# Nanobody replacements at the helix and strand surface of an ABM domain

A phenylalanine on a strand of the target lay at the heart of the site, touched by all three CDR loops of the starting nanobody. The target was an ABM domain-containing protein from Gammaproteobacteria. Every structure and binding outcome described here was predicted by computation, not measured.

Target sequence: MSNQVFNTVKVQAAPGCSDELGKQLQKIVDTLRELPGCDSYMVDRCPEDDTRWTVSAHWQSEAAMQAHFNCPEVQGFIGLIDSRLANAVDFNSFPIV

Starting nanobody (VHH): QVQLVETGGGLVQPGGSLRLSCAASGFTMGLKLMGWARQVPGKGLEWVSYIFLGSPLGYQSSVKGRFTISRDNAKSTVYLQMNSLKPEDTAVYYCARGTGRFTPDLTLSDLEYWGQGTQVTVSS

Modelled complex:
């Protein structure tokens, strides 16, 4: 069966912050994309609600995906709450581990 | 199955210290909010502290500066170091797991799995 290994980060922009949020998300993702075993890391704005963003990444292995969660650059997503650019950040992965 | 098992409770004198441990199984802690809550006698359940990705997210005001939350993802364990304990800290302490969702205002409703609890008694 397919060995789909991926993670998502769904982010809700704070009022008036969606454009700046998108810029910061792209900066974070540009760094993470270079990590070992990363097939893709992408930032997409929701077409129905321009205050919502989805970041998605696909990995060559579960080990590579899990290792990247320990990298300091992943803390950048939490920093979006501290900097008041985001009101919610929601992490998920597959397989669910 | 998701399981959370707390250890390290006990009887301690005021001013003393305890370190609580929470062993997690059935999931990988890395993307999950983890935290501690306590059931104080005669009062409701209250949050104590939360942690995500190795970063403490906050402490209840009555414990700030005295308690420290930490986690070791490789050992699937969350810790609560409790210093300068007071009689008011007497409670059953629960380890809990939330989702991977964060907001500025985390509450007990953000926690979805709970351990069995460990008794901490602070008394002369």

Residues are numbered sequentially along each chain, not by an antibody scheme. That phenylalanine, target F91, met binder L31 in CDR1, F52 and L53 in CDR2, and F102 in CDR3. On the target's helical side, F69 touched binder L31, I78 touched binder F52, L53 and F102, and Q75 hydrogen-bonded to binder S55 and the L53 backbone. Along the strand, binder G100 and F102 made backbone-to-backbone hydrogen bonds with target F91 and V89, while binder R101 and P104 rested against target D90 and N87.

## Round 1: F102E

Replacing binder F102 with glutamate was predicted to be deleterious. The phenylalanine had lain against target I78 and F91 while its backbone paired with V89, and the variant could not be placed reliably. Burying a charge among these nonpolar side chains was probably too costly, and the starting design was retained.

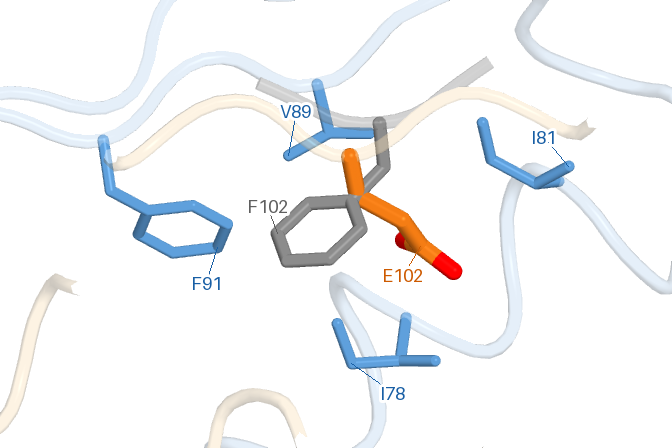
F102E beside target I78, I81, V89 and F91, with the old side chain in gray, the new one in orange and target residues in blue. In every panel, a dashed line is a polar contact in that particular model; the text goes by what most predictions agree on, which may be fewer bonds.

## Round 2: S55A

S55A in CDR2 was predicted to be neutral and was not kept. Alanine exchanged the serine's hydrogen bond to target Q75 for simple packing, and binder N73 gained a hydrogen bond to target N70. The serine hydroxyl therefore seemed dispensable.

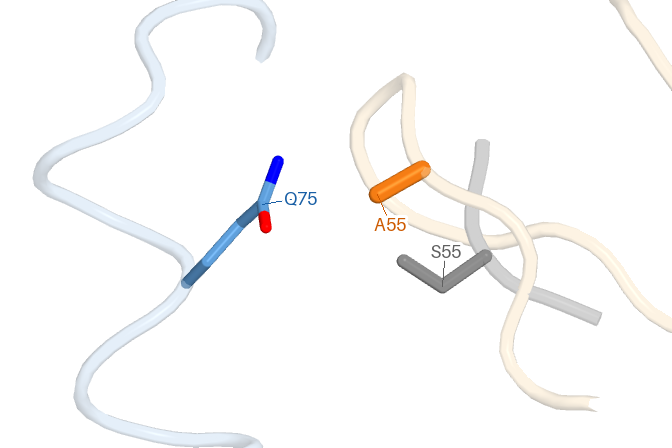
S55A next to target Q75.

## Round 3: L53E

The CDR2 replacement L53E underperformed the starting design in silico and was dropped. Leucine had touched target I78 and F91, with a backbone hydrogen bond to Q75, whereas glutamate left the binding arrangement uncertain. A carboxylate probably suited this hydrophobic patch poorly.

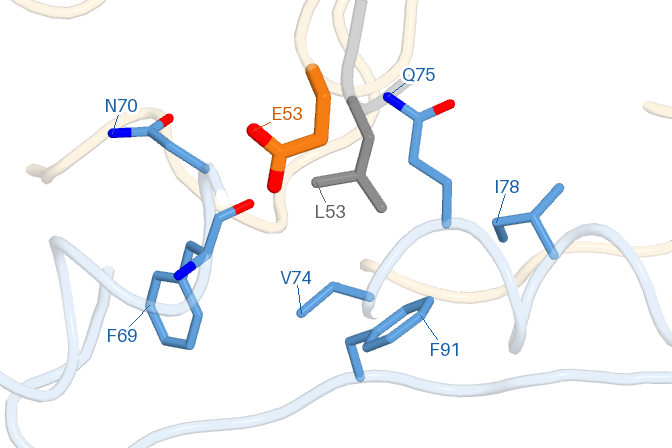
L53E among target F69, N70, V74, Q75, I78 and F91.

## Round 4: T28S

With T28S in CDR1, the modelled interface improved. Threonine had only grazed V97 in a target loop, while serine settled against it, although binder L53 lost its contact with target I78. Removing the methyl branch may have allowed a closer approach. This variant became the best design so far.

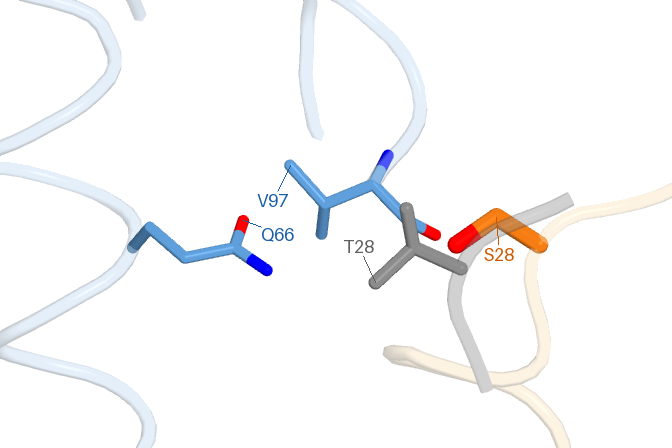
T28S with target Q66 and V97.

## Round 5: G100F

G100F in CDR3 was predicted to be strongly deleterious and was discarded. Glycine had paired its backbone with that of target F91, and no dependable placement emerged for the variant. A backbone lying so near the target strand probably left little room for a ring.

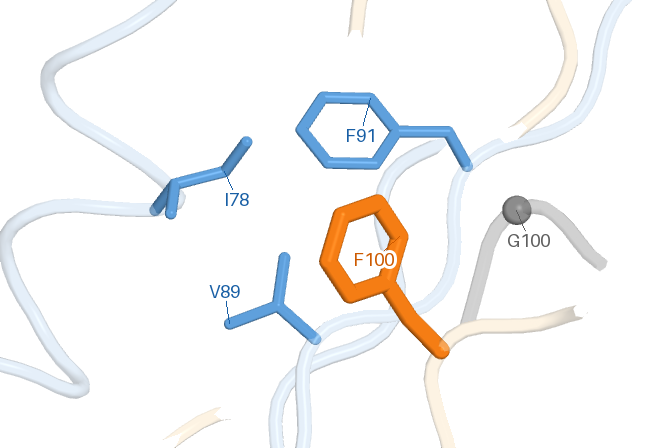
G100F laid onto the earlier design's pose, with target I78, V89 and F91.

## Round 6: S55N

The modelled interface held steady with S55N. In the best design so far, binder S55 only brushed target Q75, and the longer asparagine made fuller contact with it. That contact brought no evident advantage, so serine stayed.

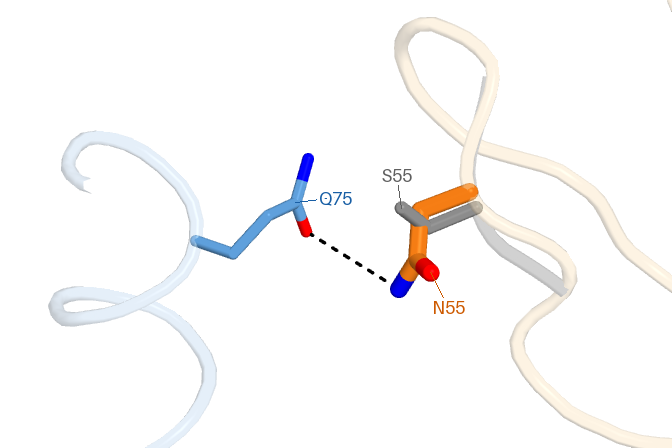
S55N beside target Q75.

## Round 7: S55G

S55G underperformed in silico and was set aside. The serine's light touch on target Q75 gave way to no consistent target contact. Because alanine and asparagine had both been tolerated, the cost may have come from having no side chain at all, or from the flexibility that glycine added to CDR2.

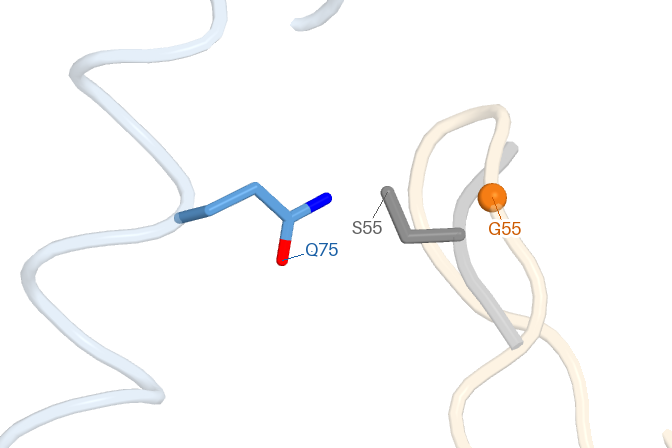
S55G with target Q75.

## Round 8: G30L

Replacing binder G30 in CDR1 with leucine was predicted to be beneficial. Glycine had made no lasting contact, but leucine reached Q66 and F69 on a target helix as well as V97 in the loop. It probably helped by covering nonpolar surface that this position had left unused. G30L joined T28S in the best design so far.

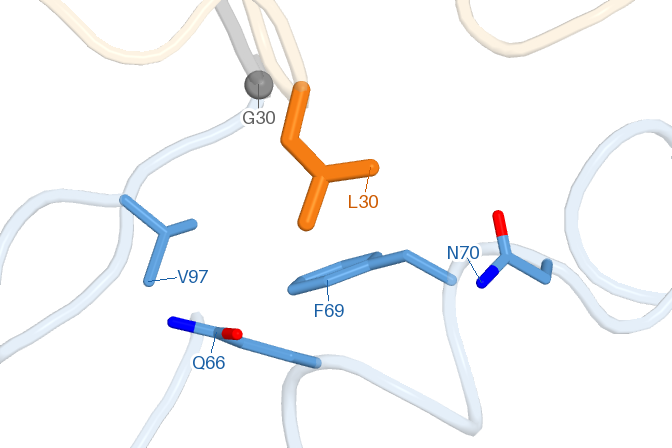
G30L among target Q66, F69, N70 and V97.

## Round 9: T103I

The modelled interface deteriorated with T103I in CDR3, so threonine was retained. Both side chains rested against target A88, and the contacts did not explain why the larger, less polar one fared worse.

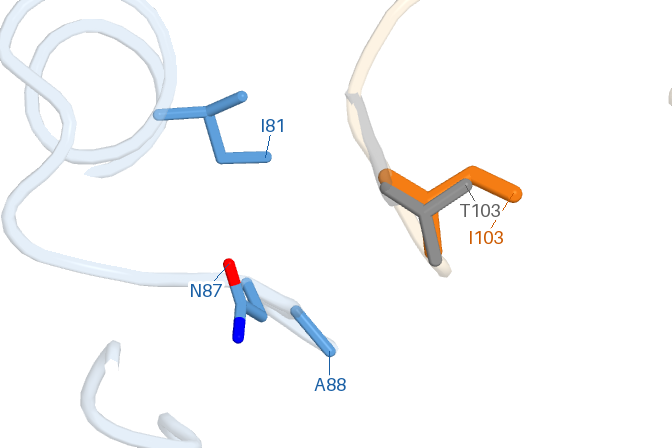
T103I near target I81, N87 and A88.

## Round 10: L53M

L53M was predicted to be deleterious and was not carried forward. In the best design so far, binder L53 leaned on target F69, and methionine extended that contact to V74 and F91. Its wider reach may have been outweighed by a poorer shape match or the cost of ordering a flexible chain.

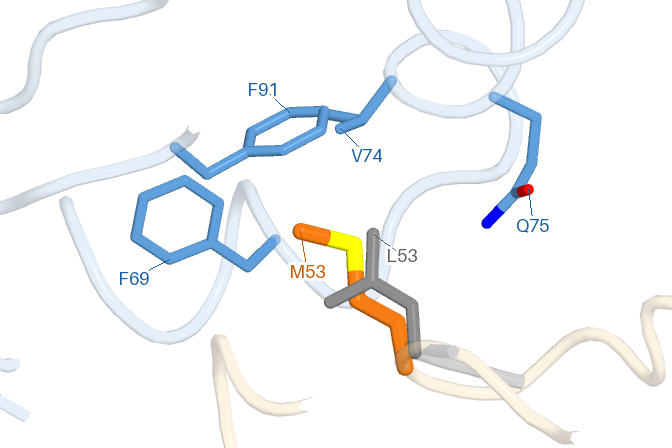
L53M with target F69, V74, Q75 and F91.

## Round 11: L53H

With L53H, the modelled interface deteriorated sharply. Histidine kept the leucine's contact with target F69, added N70, and hydrogen-bonded to the backbones of F69 and C71. Binder R101 also gained a salt bridge with target D90. These bonds may not have repaid the cost of stripping water from a polar ring, and leucine stayed.

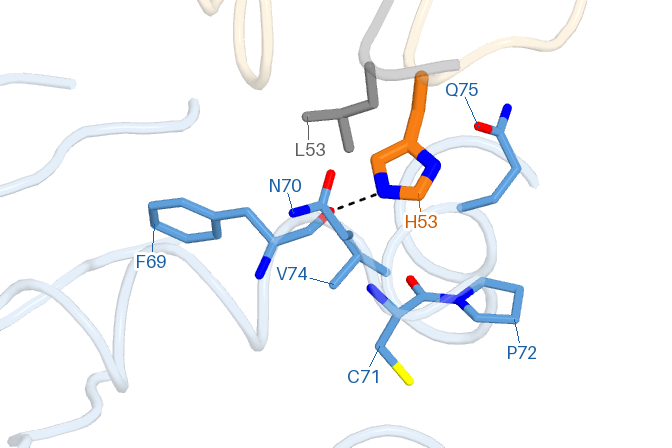
L53H among target F69, N70, C71, P72, V74 and Q75.

## Round 12: S28L

S28L underperformed the best design so far in silico and was dropped. Serine had sat against target V97, whereas leucine met target E62 instead. Binder L30 also lost V97 and picked up target M65. Together with the threonine result, this suggested that a small residue at position 28 let CDR1 sit best against the target loop.

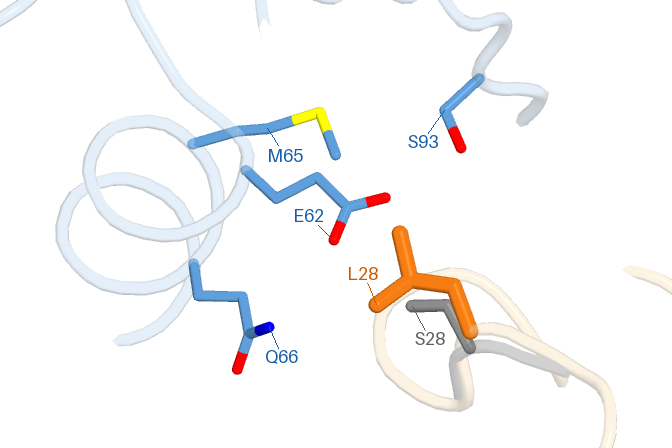
S28L with the old binder laid onto the new pose, showing target E62, M65, Q66 and S93.

## Round 13: F52Y

F52Y in CDR2 was predicted to be strongly deleterious, and phenylalanine was kept. Either ring touched target I78 and F91, but with tyrosine present, binder L53 gained contact with F91 while binder F102 lost it. The added hydroxyl may have been hard to accommodate in this nonpolar cluster, disturbing its neighbors.

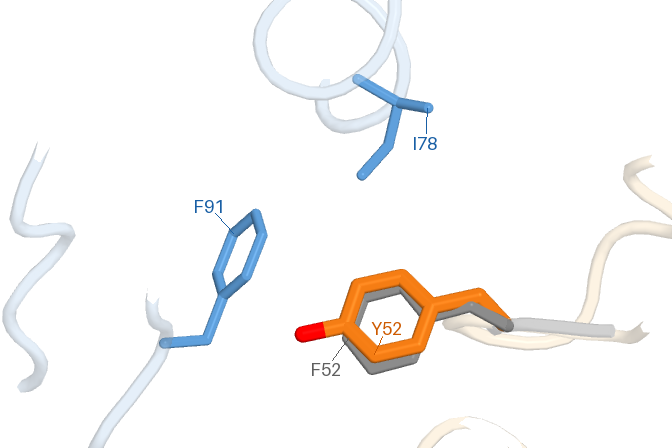
F52Y against target I78 and F91.

## Round 14: L53Q

L53Q underperformed by a wide margin in silico and was discarded. Glutamine exchanged the leucine's packing against target F69 for a hydrogen bond to that residue's backbone and a contact with Q75. As with histidine, a new polar bond appeared to be a poor substitute for a branched hydrocarbon.

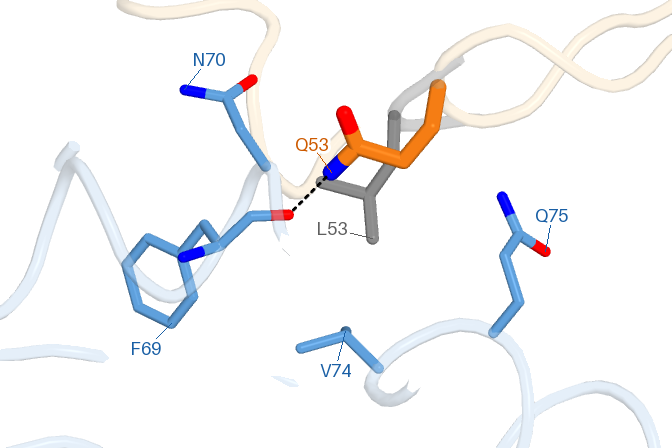
L53Q near target F69, N70, V74 and Q75.

## Round 15: F102I

With F102I in CDR3, the modelled interface improved greatly. Isoleucine preserved the backbone hydrogen bond with target V89 and the contact with I78. It gave up target F91, which binder L53 now touched. A smaller hydrophobic residue may have eased crowding around F91, and its beta branch may have favored the extended backbone used in strand pairing. F102I was added to the best design so far.

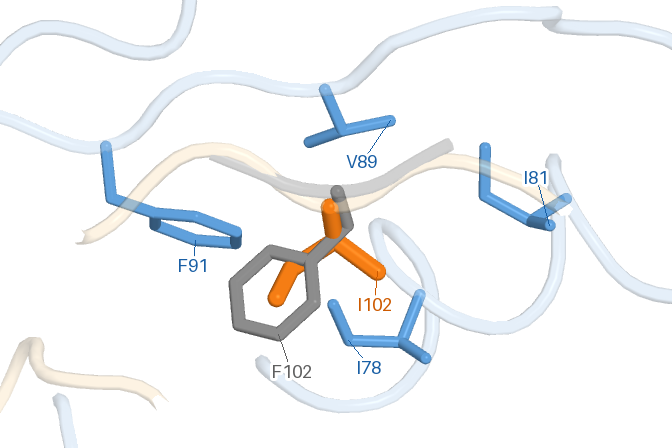
F102I beside target I78, I81, V89 and F91.

## Round 16: F52L

F52L was predicted to be neutral and was not adopted. Leucine touched target I78 and F91 as phenylalanine had. Binder L31 gained target S93, binder L53 regained target I78, and binder S55 went from hydrogen bonding with target Q75 to resting against it. Set beside the tyrosine result, this suggested that nonpolar character mattered more here than aromaticity.

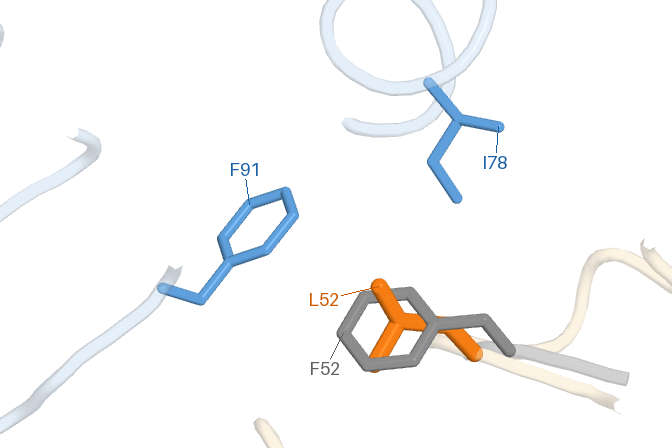
F52L with target I78 and F91.

## Round 17: G54N

G54N in CDR2 performed about as well as the best design so far in silico, and glycine was retained. Glycine had skimmed target Q75, and asparagine made similarly faint contact with N70 and Q75. Binder L53 lost target F91 and binder S55 lost its hydrogen bond to Q75, with no evident net cost.

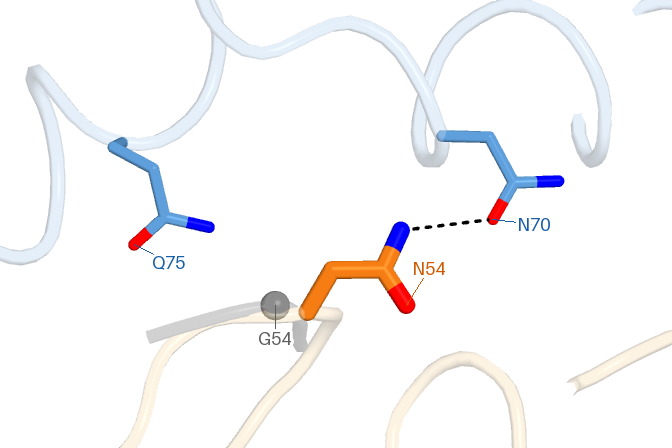
G54N near target N70 and Q75.

## Round 18: G100F

G100F, now made in the design carrying L30 and I102, was again predicted to be strongly deleterious. This time the backbone bond to target F91 persisted, the ring lay against target D90, and binder R101 formed a salt bridge with D90. Binder S28, however, lost target V97. The bulk may have shifted how the nanobody sat, and the replacement was dropped.

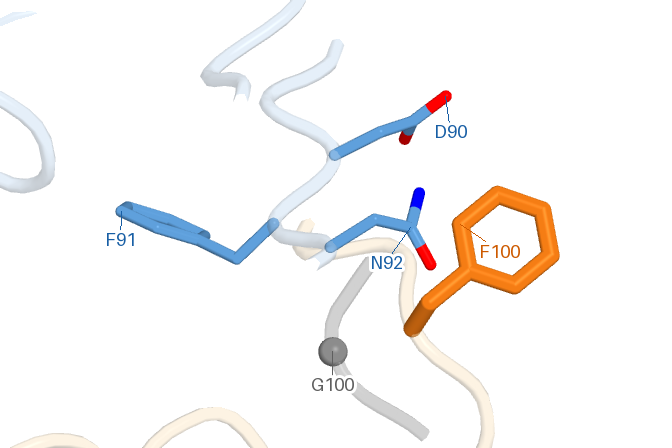
G100F beside target D90, F91 and N92.

## Round 19: G100Y

The modelled interface deteriorated markedly with G100Y, so glycine stayed. The backbone bond to target F91 disappeared, and tyrosine made only glancing contact with V89, D90, F91 and N92. Binder R101 again gained the salt bridge to target D90. As with phenylalanine, a large ring seemed to hinder the close fit of CDR3 against the strand.

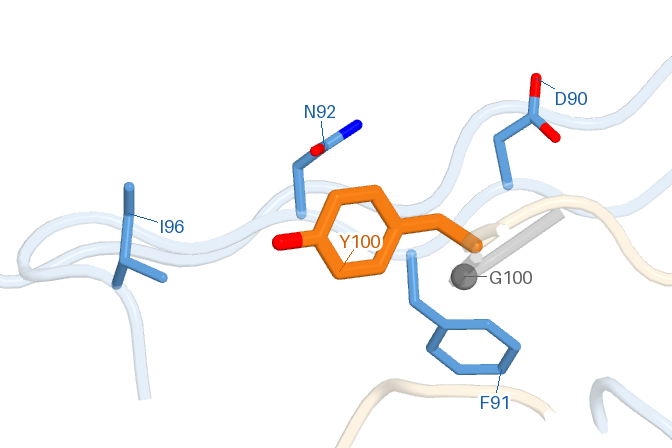
G100Y with target D90, F91, N92 and I96.

## The final design: T28S/G30L/F102I

The best design overall carried T28S/G30L/F102I. It far outperformed the starting design in silico, and its interface was predicted with confidence.

Final sequence: QVQLVETGGGLVQPGGSLRLSCAASGFSMLLKLMGWARQVPGKGLEWVSYIFLGSPLGYQSSVKGRFTISRDNAKSTVYLQMNSLKPEDTAVYYCARGTGRITPDLTLSDLEYWGQGTQVTVSS

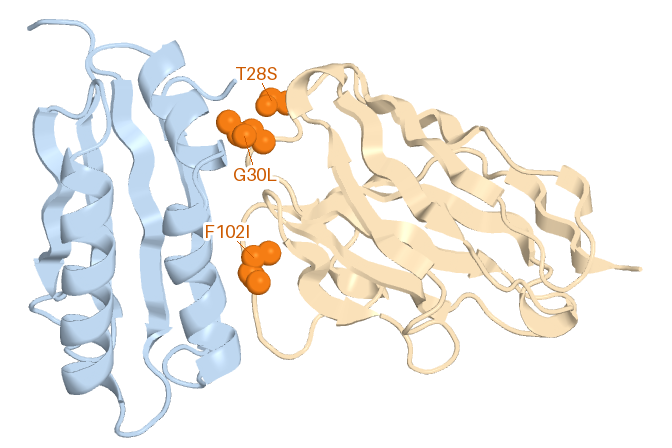
The whole final complex, with the target in pale blue, the binder in pale orange and the side chains that differ from the start as orange spheres.

## What the predictions favored against this target

The predictions favored a well-fitted nonpolar cluster around target F69, I78 and F91, supplied by binder L31, F52, L53 and I102. Position 52 accepted phenylalanine or leucine, position 53 preferred leucine to every alternative tried, and position 102 did best with isoleucine. In CDR1, they favored a small serine at 28 against target V97 and a leucine at 30 against target Q66 and F69.

Along the target strand, the favored arrangement paired the backbones of binder G100 and I102 with target F91 and V89, with binder T103 against target A88. Binder L31, R101 and P104 made contacts but were never varied, so their preferences remained unknown. Near target Q75 there was more latitude, as binder position 54 tolerated asparagine and position 55 tolerated alanine or asparagine.

The predictions disfavored aromatic rings at binder position 100, tyrosine at 52, methionine or polar residues at 53, glutamate at 102, bulk at 28, glycine at 55 and isoleucine at 103. New hydrogen bonds and salt bridges appeared in several of the poorest variants, so side-chain size and nonpolar fit seemed the better guides to predicted binding.